Fitting a Helical Minibinder to an MmcQ/YjbR Protein

Exposed aromatic rings offer a binder nonpolar surface to bury, but when charged side chains surround them, covering the rings also means accommodating the charges. That is the problem posed by this site on a putative DNA-binding protein of the MmcQ/YjbR family from Hymenobacter. All structures and binding outcomes here are predictions from modeled complexes, not measurements.

The target sequence is MTVAELQAICHTHAGVTESIKWDNHLCFCVGEKMFLVTAPDGFPVSAAFKVTDDEFDELRSQPGFAAHQYLGRFKWVYLDDVRRLDAAQWRHYIGESYQLIFAKLPAKLRRQLHA

The starting 65-residue binder is QHERFNYRDGFRLLGRIAEEPDFRRLPPAEKTARFREALKARFGDSIPDEKAERVARELRAMFDQ

The two are predicted to dock like this:
């Protein structure tokens, strides 16, 4: 799994934008809210994303995963190497993080993105 | 004398503020202002005003879940 492959998966979802935040993090957003953050210059490339409560408890105990240092209370996980997951797993977690964040958007914006 | 700005200390500072009960009740613009003022108080001139405003907006969006 590469940054380019993660980008391709993210952009299958409606209203996705990219920005560089905090000098060196590539952030994928919907409605100005992040759903996937990656450090594309990292060695290895790391990422963070939102998961369900059950997945948070399961993933944080697996090798390479941790509760996100700053967003763990919102059920974000940190993964130290994006290559630990295959393409099918990334499609699942990206899609899920996107939907969890999309659900938090203002109703007006959610309607606009459904159009 | 102010500390030199860095994202680790900035995230830690604003993350603590975001947990305060009074902060959670604020409108988004006031949350951003509270963050900007905290960054300027901690880091002074090592974080330019324009960067402080940008970082405050980004972290408000990040912590406001």
């Amino acid at each position: 799994m590469t940054v380019a492959e993660l980008q391709a998966i993210c952009h299958t979802h409606a209203g996705v934008t990219e920005s560089i935040k905090w000098d060196n993090h590539l952030c994928f957003c919907v409605g100005e809210k992040m759903f996937l953050v990656t450090a594309p210059d990292g060695f290895p490339v790391s990422a963070a994303f939102k998961v369900t409560d059950d997945e948070f408890d399961e993933l944080r105990s697996q090798p390479g995963f941790a509760a996100h240092q700053y967003l763990g209370r919102f059920k974000w996980v940190y993964l130290d190497d994006v290559r630990r997951l295959d393409a099918a797993q990334w499609r699942h977690y990206i899609g899920e993080s996107y939907q969890l964040i999309f659900a938090k958007l203002p109703a007006k914006l959610r309607r606009q993105l459904h159009a | 004398q102010h500390e030199r700005f860095n994202y680790r200390d900035g995230f830690r500072l604003l993350g603590r503020i975001a947990e305060e009960p009074d902060f959670r009740r604020l409108p988004p613009a006031e949350k951003t202002a509270r963050f900007r003022e905290a960054l300027k108080a901690r880091f002074g001139d090592s974080i330019p005003d324009e960067k402080a405003e940008r970082v405050a907006r980004e972290l408000r969006a990040m912590f406001d879940q």

The binder presents helix 1 (edited between positions 7 and 19), helix 4 (positions 57 to 63) and a short tail. They face the target's loop residues Trp22, Tyr70 and Leu71, and Met34 on a strand. Edits are always in the binder, and the residues they touch are the target's. The starting design is the initial running best.

The first mutant changes phenylalanine 11 to methionine, alanine 61 to proline and methionine 62 to leucine. Phe11 rests on Trp22 and Tyr70, Ala61 grazes Glu32 and Lys33, and Met62 meets Trp22, Met34 and Leu71. The predicted effect on binding is a large reduction. No reliable complex emerges; proline may disturb helix 4, though the edits cannot be separated.

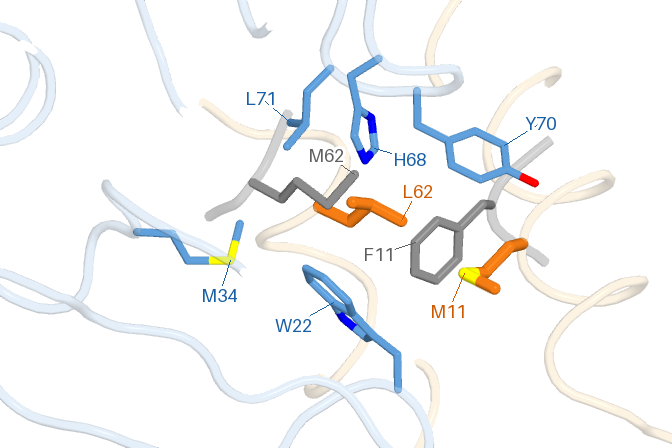
Methionine 62 to leucine and phenylalanine 11 to methionine near Trp22, Met34 and Tyr70, with old side chains gray, new ones orange and target residues blue. The close-ups each come from a single predicted structure, whose polar contacts are dashed; only those that persist from model to model count as bonds in the text.

Another mutant combines phenylalanine 11 to methionine, leucine 59 to methionine and phenylalanine 63 to tyrosine. Phe11 and Leu59 share Trp22, while Phe63 covers Tyr70 and Leu71. Prediction places it below the running best. Its placement is uncertain, leaving no contacts to explain the decline.

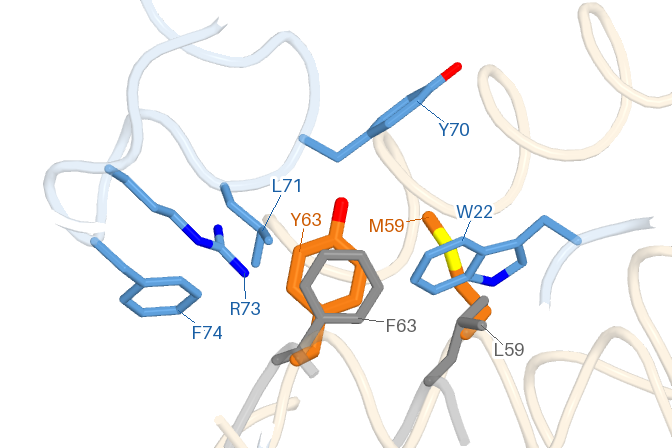
Phenylalanine 63 to tyrosine and leucine 59 to methionine near Trp22, Tyr70 and Leu71.

Next come arginine 8 to proline and glutamate 58 to aspartate. Arg8 brushes Tyr70; Glu58 lies against Lys21 and hydrogen-bonds to Trp22. Of the running best and this mutant, the better predicted binder is the mutant, and both edits carry forward. Pro8 still only brushes Tyr70, but Asp58 trades the hydrogen bond for a salt bridge with Lys21. The shorter acid may position its charge better.

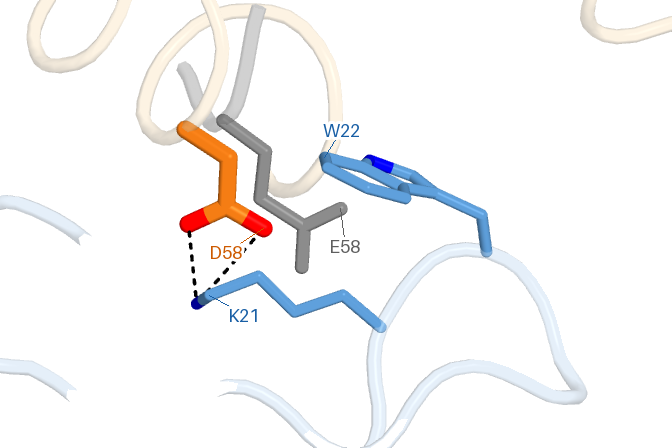
Glutamate 58 to aspartate beside Lys21 and Trp22.

Phenylalanine 11 to isoleucine is paired with arginine 12 to threonine. Phe11 contacts Trp22 and Tyr70, and Arg12 skims Gln69 and Tyr70. The computed effect is a large reduction in binding, with no dependable pose. Adjacent beta-branched residues might strain the helix while covering less of the target's rings.

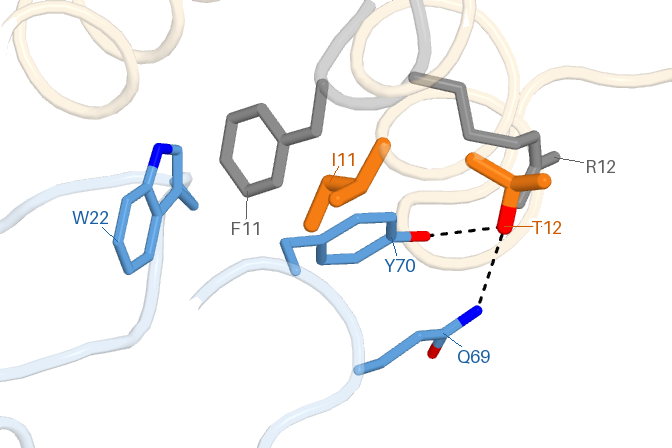
Phenylalanine 11 to isoleucine and arginine 12 to threonine near Trp22, Gln69 and Tyr70.

Phenylalanine 11 to isoleucine is then joined by glutamate 19 to alanine and methionine 62 to glutamine. Phe11 and Met62 flank Trp22, and Glu19 forms a salt bridge with Arg73. Modeling places this mutant far below the running best. The complex is unresolved, but alanine cannot pair with Arg73, which may contribute.

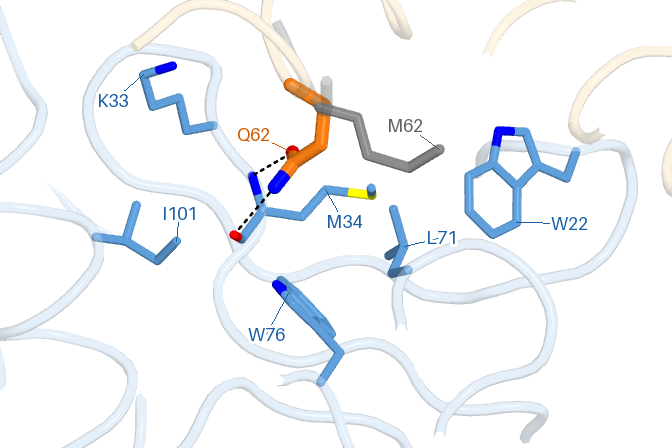
Methionine 62 to glutamine near Trp22, Lys33, Met34 and Leu71.

The next edits are leucine 59 to methionine and alanine 61 to isoleucine. Leu59 touches Trp22; Ala61 now sits against Glu32, its backbone hydrogen-bonded to Lys33. Of the two designs, the mutant is expected to bind better, and it becomes the running best. Met59 keeps Trp22 and Ile61 leans on Lys33. The binder's Lys51, Arg57 and Asp64 gain salt bridges to Asp23, Glu32 and Lys33, respectively, suggesting that helix 4 settles into better charge pairing.

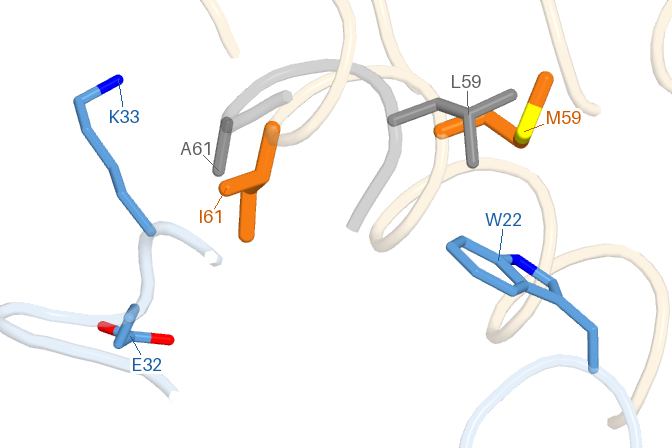
Alanine 61 to isoleucine and leucine 59 to methionine beside Trp22, Glu32 and Lys33.

In helix 1, a mutant changes tyrosine 7 to tryptophan, arginine 12 to glycine and glycine 15 to isoleucine. Tyr7 lies on Trp22 and hydrogen-bonds to Asp23; Arg12 skims Gln69 and Tyr70, and Gly15 skims Arg73. The predicted effect is a reduction in binding. Trp7 preserves the tyrosine's contacts and Ile15 reaches Tyr70, but Gly12 loses touch. The binder's Phe63 leaves Leu71 and its Asp64 loses the salt bridge, so added bulk may displace useful contacts.

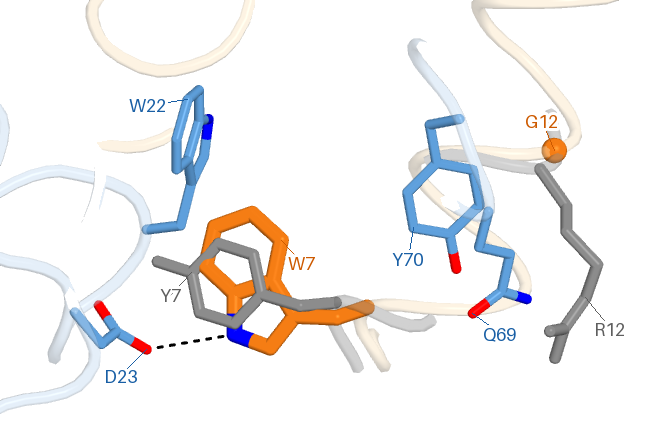
Tyrosine 7 to tryptophan and arginine 12 to glycine near Trp22, Asp23 and Tyr70.

Tyrosine 7 to lysine, phenylalanine 11 to isoleucine and methionine 62 to leucine all replace residues touching Trp22. Prediction puts this mutant far below the running best. No convincing pose appears, perhaps because so much of the tryptophan's cover changes at once.

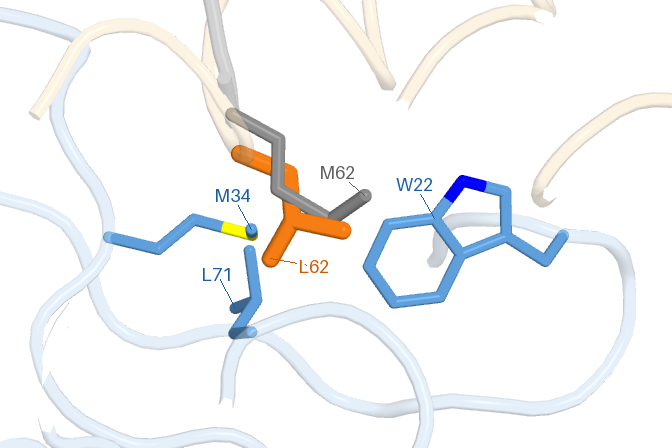
Methionine 62 to leucine beside Trp22, Met34 and Leu71.

Helix 4 next receives arginine 57 to lysine, aspartate 58 to tryptophan and isoleucine 61 to valine. Arg57 pairs with Glu32, Asp58 pairs with Lys21, and Ile61 contacts Lys33. Of the two, the running best is by far the better predicted binder. The mutant has no trustworthy placement; replacing Lys21's acidic partner with a bulky ring is a plausible cost.

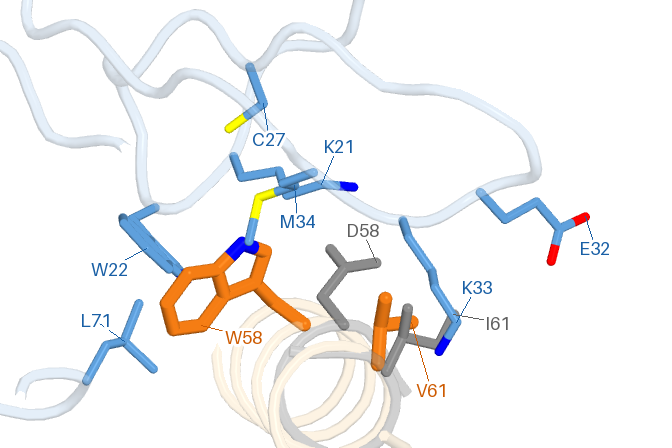
Aspartate 58 to tryptophan and isoleucine 61 to valine near Lys21, Glu32 and Lys33.

Proline 8 to methionine accompanies phenylalanine 11 to isoleucine. Pro8 grazes Tyr70, while Phe11 spans Tyr70 and Trp22. The modeled effect on binding is a large reduction. Met8 finds no stable partner, Ile11 retains only Tyr70, and the binder's Arg57 loses its salt bridge. Here the smaller residue 11 apparently cannot reach both rings.

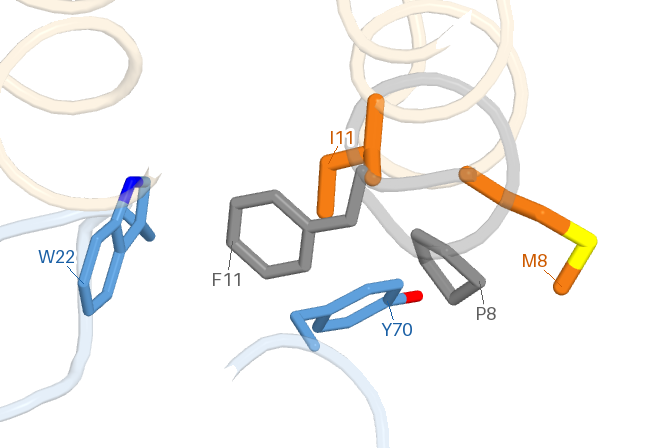
Phenylalanine 11 to isoleucine and proline 8 to methionine near Trp22 and Tyr70.

Another mutant takes tyrosine 7 to arginine and isoleucine 61 to alanine, replacing side chains that meet Trp22 and Asp23, and Lys33, respectively. Computation places it far below the running best, without a credible complex. Arginine could in principle pair with Asp23, but may be a poor substitute for a ring against Trp22.

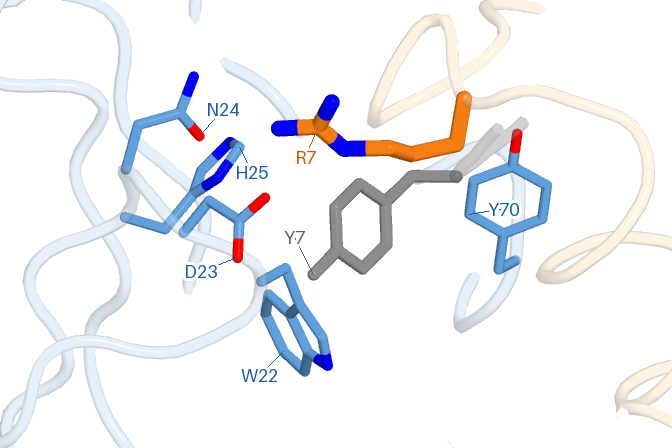
Tyrosine 7 to arginine near Trp22 and Asp23, with the mutant laid onto the earlier design's pose.

Phenylalanine 11 to isoleucine now comes with arginine 12 to leucine and methionine 62 to glutamine. Phe11 spans Trp22 and Tyr70, Arg12 skims Gln69 and Tyr70, and Met62 contacts Trp22, Met34 and Leu71. Of the two designs, the better predicted binder is the mutant, and all three edits carry forward. The pose shifts: Ile11 reaches both rings, and Leu12 and the binder's Pro8 settle on Tyr70. Gln62 lies along Lys33 and Met34, hydrogen-bonding to the latter's backbone. Ile11 and Gln62 fared badly together earlier, so their value seems to depend on their surroundings, perhaps including Leu12 and the retained Glu19.

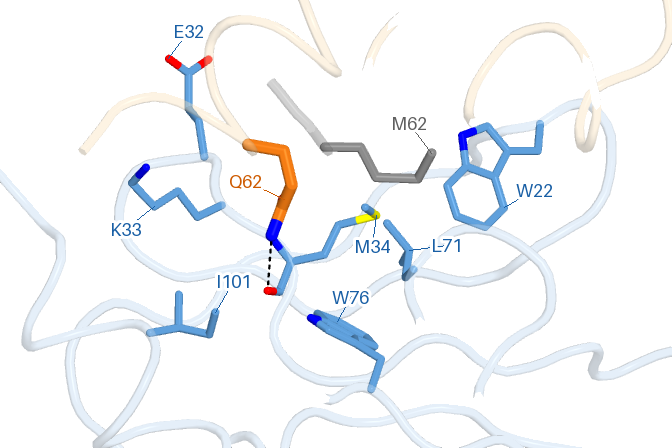
Methionine 62 to glutamine near Trp22, Lys33 and Met34.

Proline 8 to arginine and arginine 16 to glutamine follow. Pro8 contacts Gln69 and Tyr70, and Arg16 sits near the like-charged Arg73. The predicted effect on binding is about neutral, and the running best stays. Arg8 keeps the same partners and Gln16 only brushes Arg73, suggesting that the repulsion costs little, unless the edits offset each other.

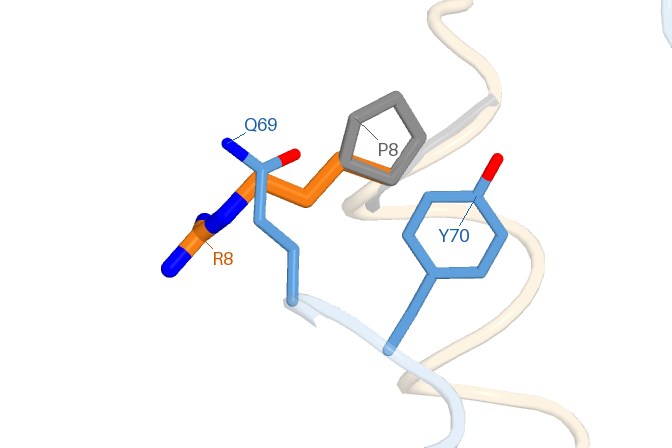
Proline 8 to arginine beside Gln69 and Tyr70.

The next mutant has aspartate 58 to asparagine and isoleucine 61 to valine. Asp58 pairs with Lys21; Ile61 now touches Glu32 and bonds through its backbone to Lys33. Modeling places it far below the running best. Val61 keeps those contacts, whereas Asn58 all but leaves Lys21, and the binder's Ile11 loses Trp22. The missing charge is the likelier cause.

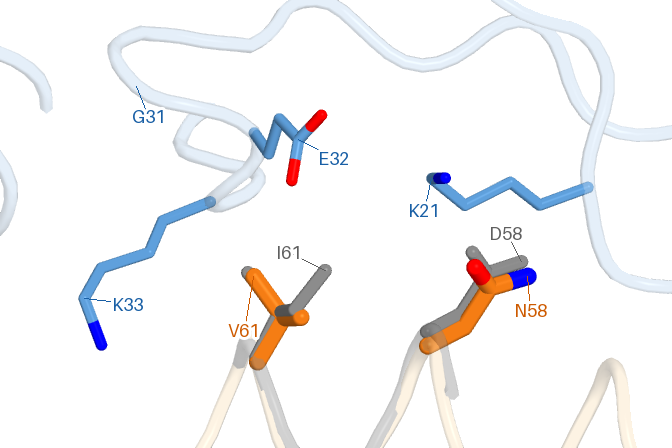
Isoleucine 61 to valine and aspartate 58 to asparagine near Lys21, Glu32 and Lys33.

Leucine 12 to tyrosine and glutamine 62 to arginine alter the contacts with Tyr70 and with Lys33 and Met34, respectively. Of the two designs, the running best is expected to bind far better. The mutant's pose is undetermined; both replacements are larger, and arginine might bring positive charge close to Lys33.

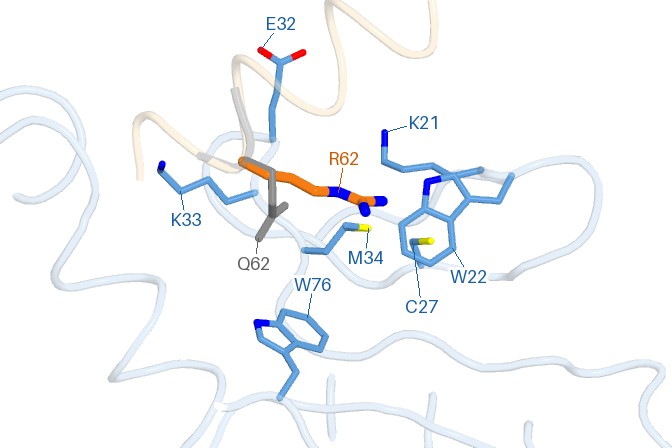
Glutamine 62 to arginine near Lys21, Lys33 and Met34, with the mutant laid onto the earlier design's pose.

Tyrosine 7 to serine is combined with aspartate 64 to threonine in the tail. Tyr7 engages Trp22 and Asp23, and the backbone of Asp64 bonds to Lys33. The computed effect is a large reduction in binding. Thr64 keeps that bond, but Ser7 has no lasting contact, the pose shifts, and the binder's Ile11 leaves Trp22. The tyrosine ring probably helps hold helix 1 in place.

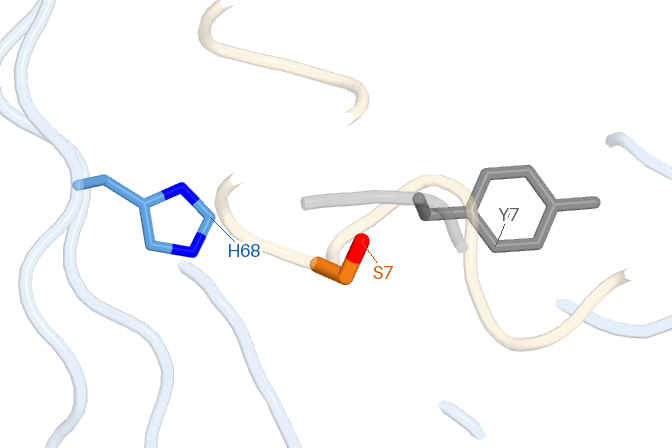
Tyrosine 7 to serine with the target's His68, the old binder laid onto the new pose.

A further mutant changes methionine 59 to leucine and glutamine 65 to lysine. Met59 rests on Trp22, and Gln65, in the tail, grazes Lys104. Prediction places it far below the running best. Leu59 still meets Trp22, while Lys65 puts like charge beside Lys104. Repulsion is a reasonable suspect, though subtler packing changes may matter too.

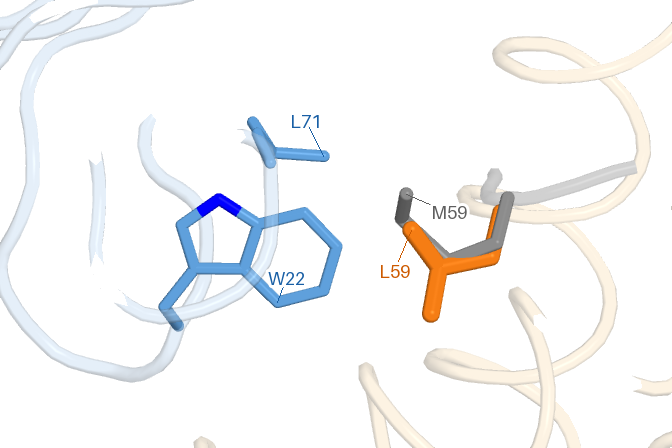
Methionine 59 to leucine near Trp22 and Leu71.

Proline 8 to tyrosine, glutamine 62 to methionine and phenylalanine 63 to tyrosine come together next. Pro8 touches Gln69 and Tyr70, Gln62 bonds to Lys33 and Met34, and Phe63 covers Leu71 and Phe74. Of the two, the running best is much the better predicted binder. No reliable pose shows why, although methionine cannot reproduce glutamine's side-chain hydrogen bond.

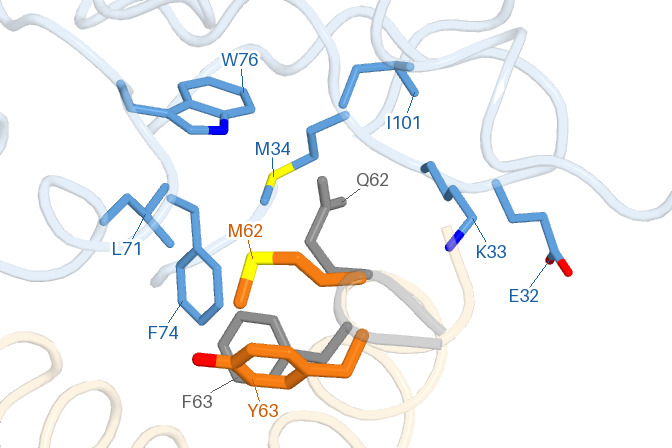
Glutamine 62 to methionine and phenylalanine 63 to tyrosine near Met34, Leu71 and Phe74, with the mutant laid onto the earlier design's pose.

The best design overall carries Pro8, Ile11, Leu12, Asp58, Met59, Ile61 and Gln62. It is predicted to bind far better than the start, with a confidently modeled interface.

Its sequence is QHERFNYPDGILLLGRIAEEPDFRRLPPAEKTARFREALKARFGDSIPDEKAERVARDMRIQFDQ

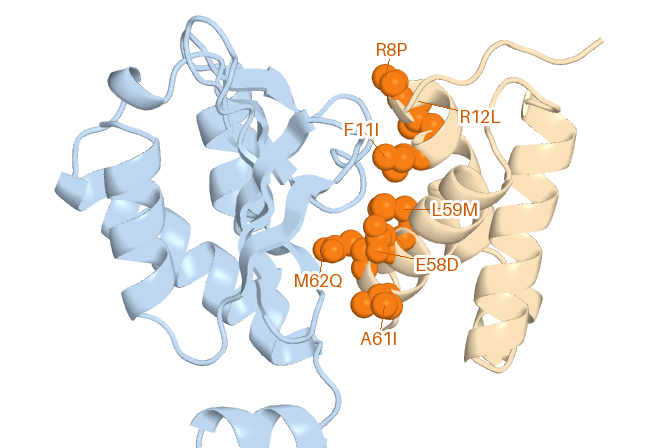
The final complex, target pale blue and binder pale orange, with side chains that differ from the start as orange spheres.

The predictions favor nonpolar cover for the target's rings: the binder's Tyr7, Ile11 and Met59 on Trp22, Ile11 and Leu12 on Tyr70, and Phe63 on Leu71 and Phe74. They favor Gln62 bonding to the Met34 backbone, with Ile61 alongside on Glu32. Around this core they favor complementary charges, notably the binder's Asp58 against Lys21, together with its Glu19 against Arg73, Lys51 against Asp23 and Arg57 against Glu32. Position 8 appears to accept proline or arginine. Designs fare poorly when they remove the ring at 7 or the acid at 58, or put positive charge at 62 or 65. Because every mutant combines edits, these preferences are inferences, and Ile11 and Gln62 are favored only as part of the combination that includes Leu12.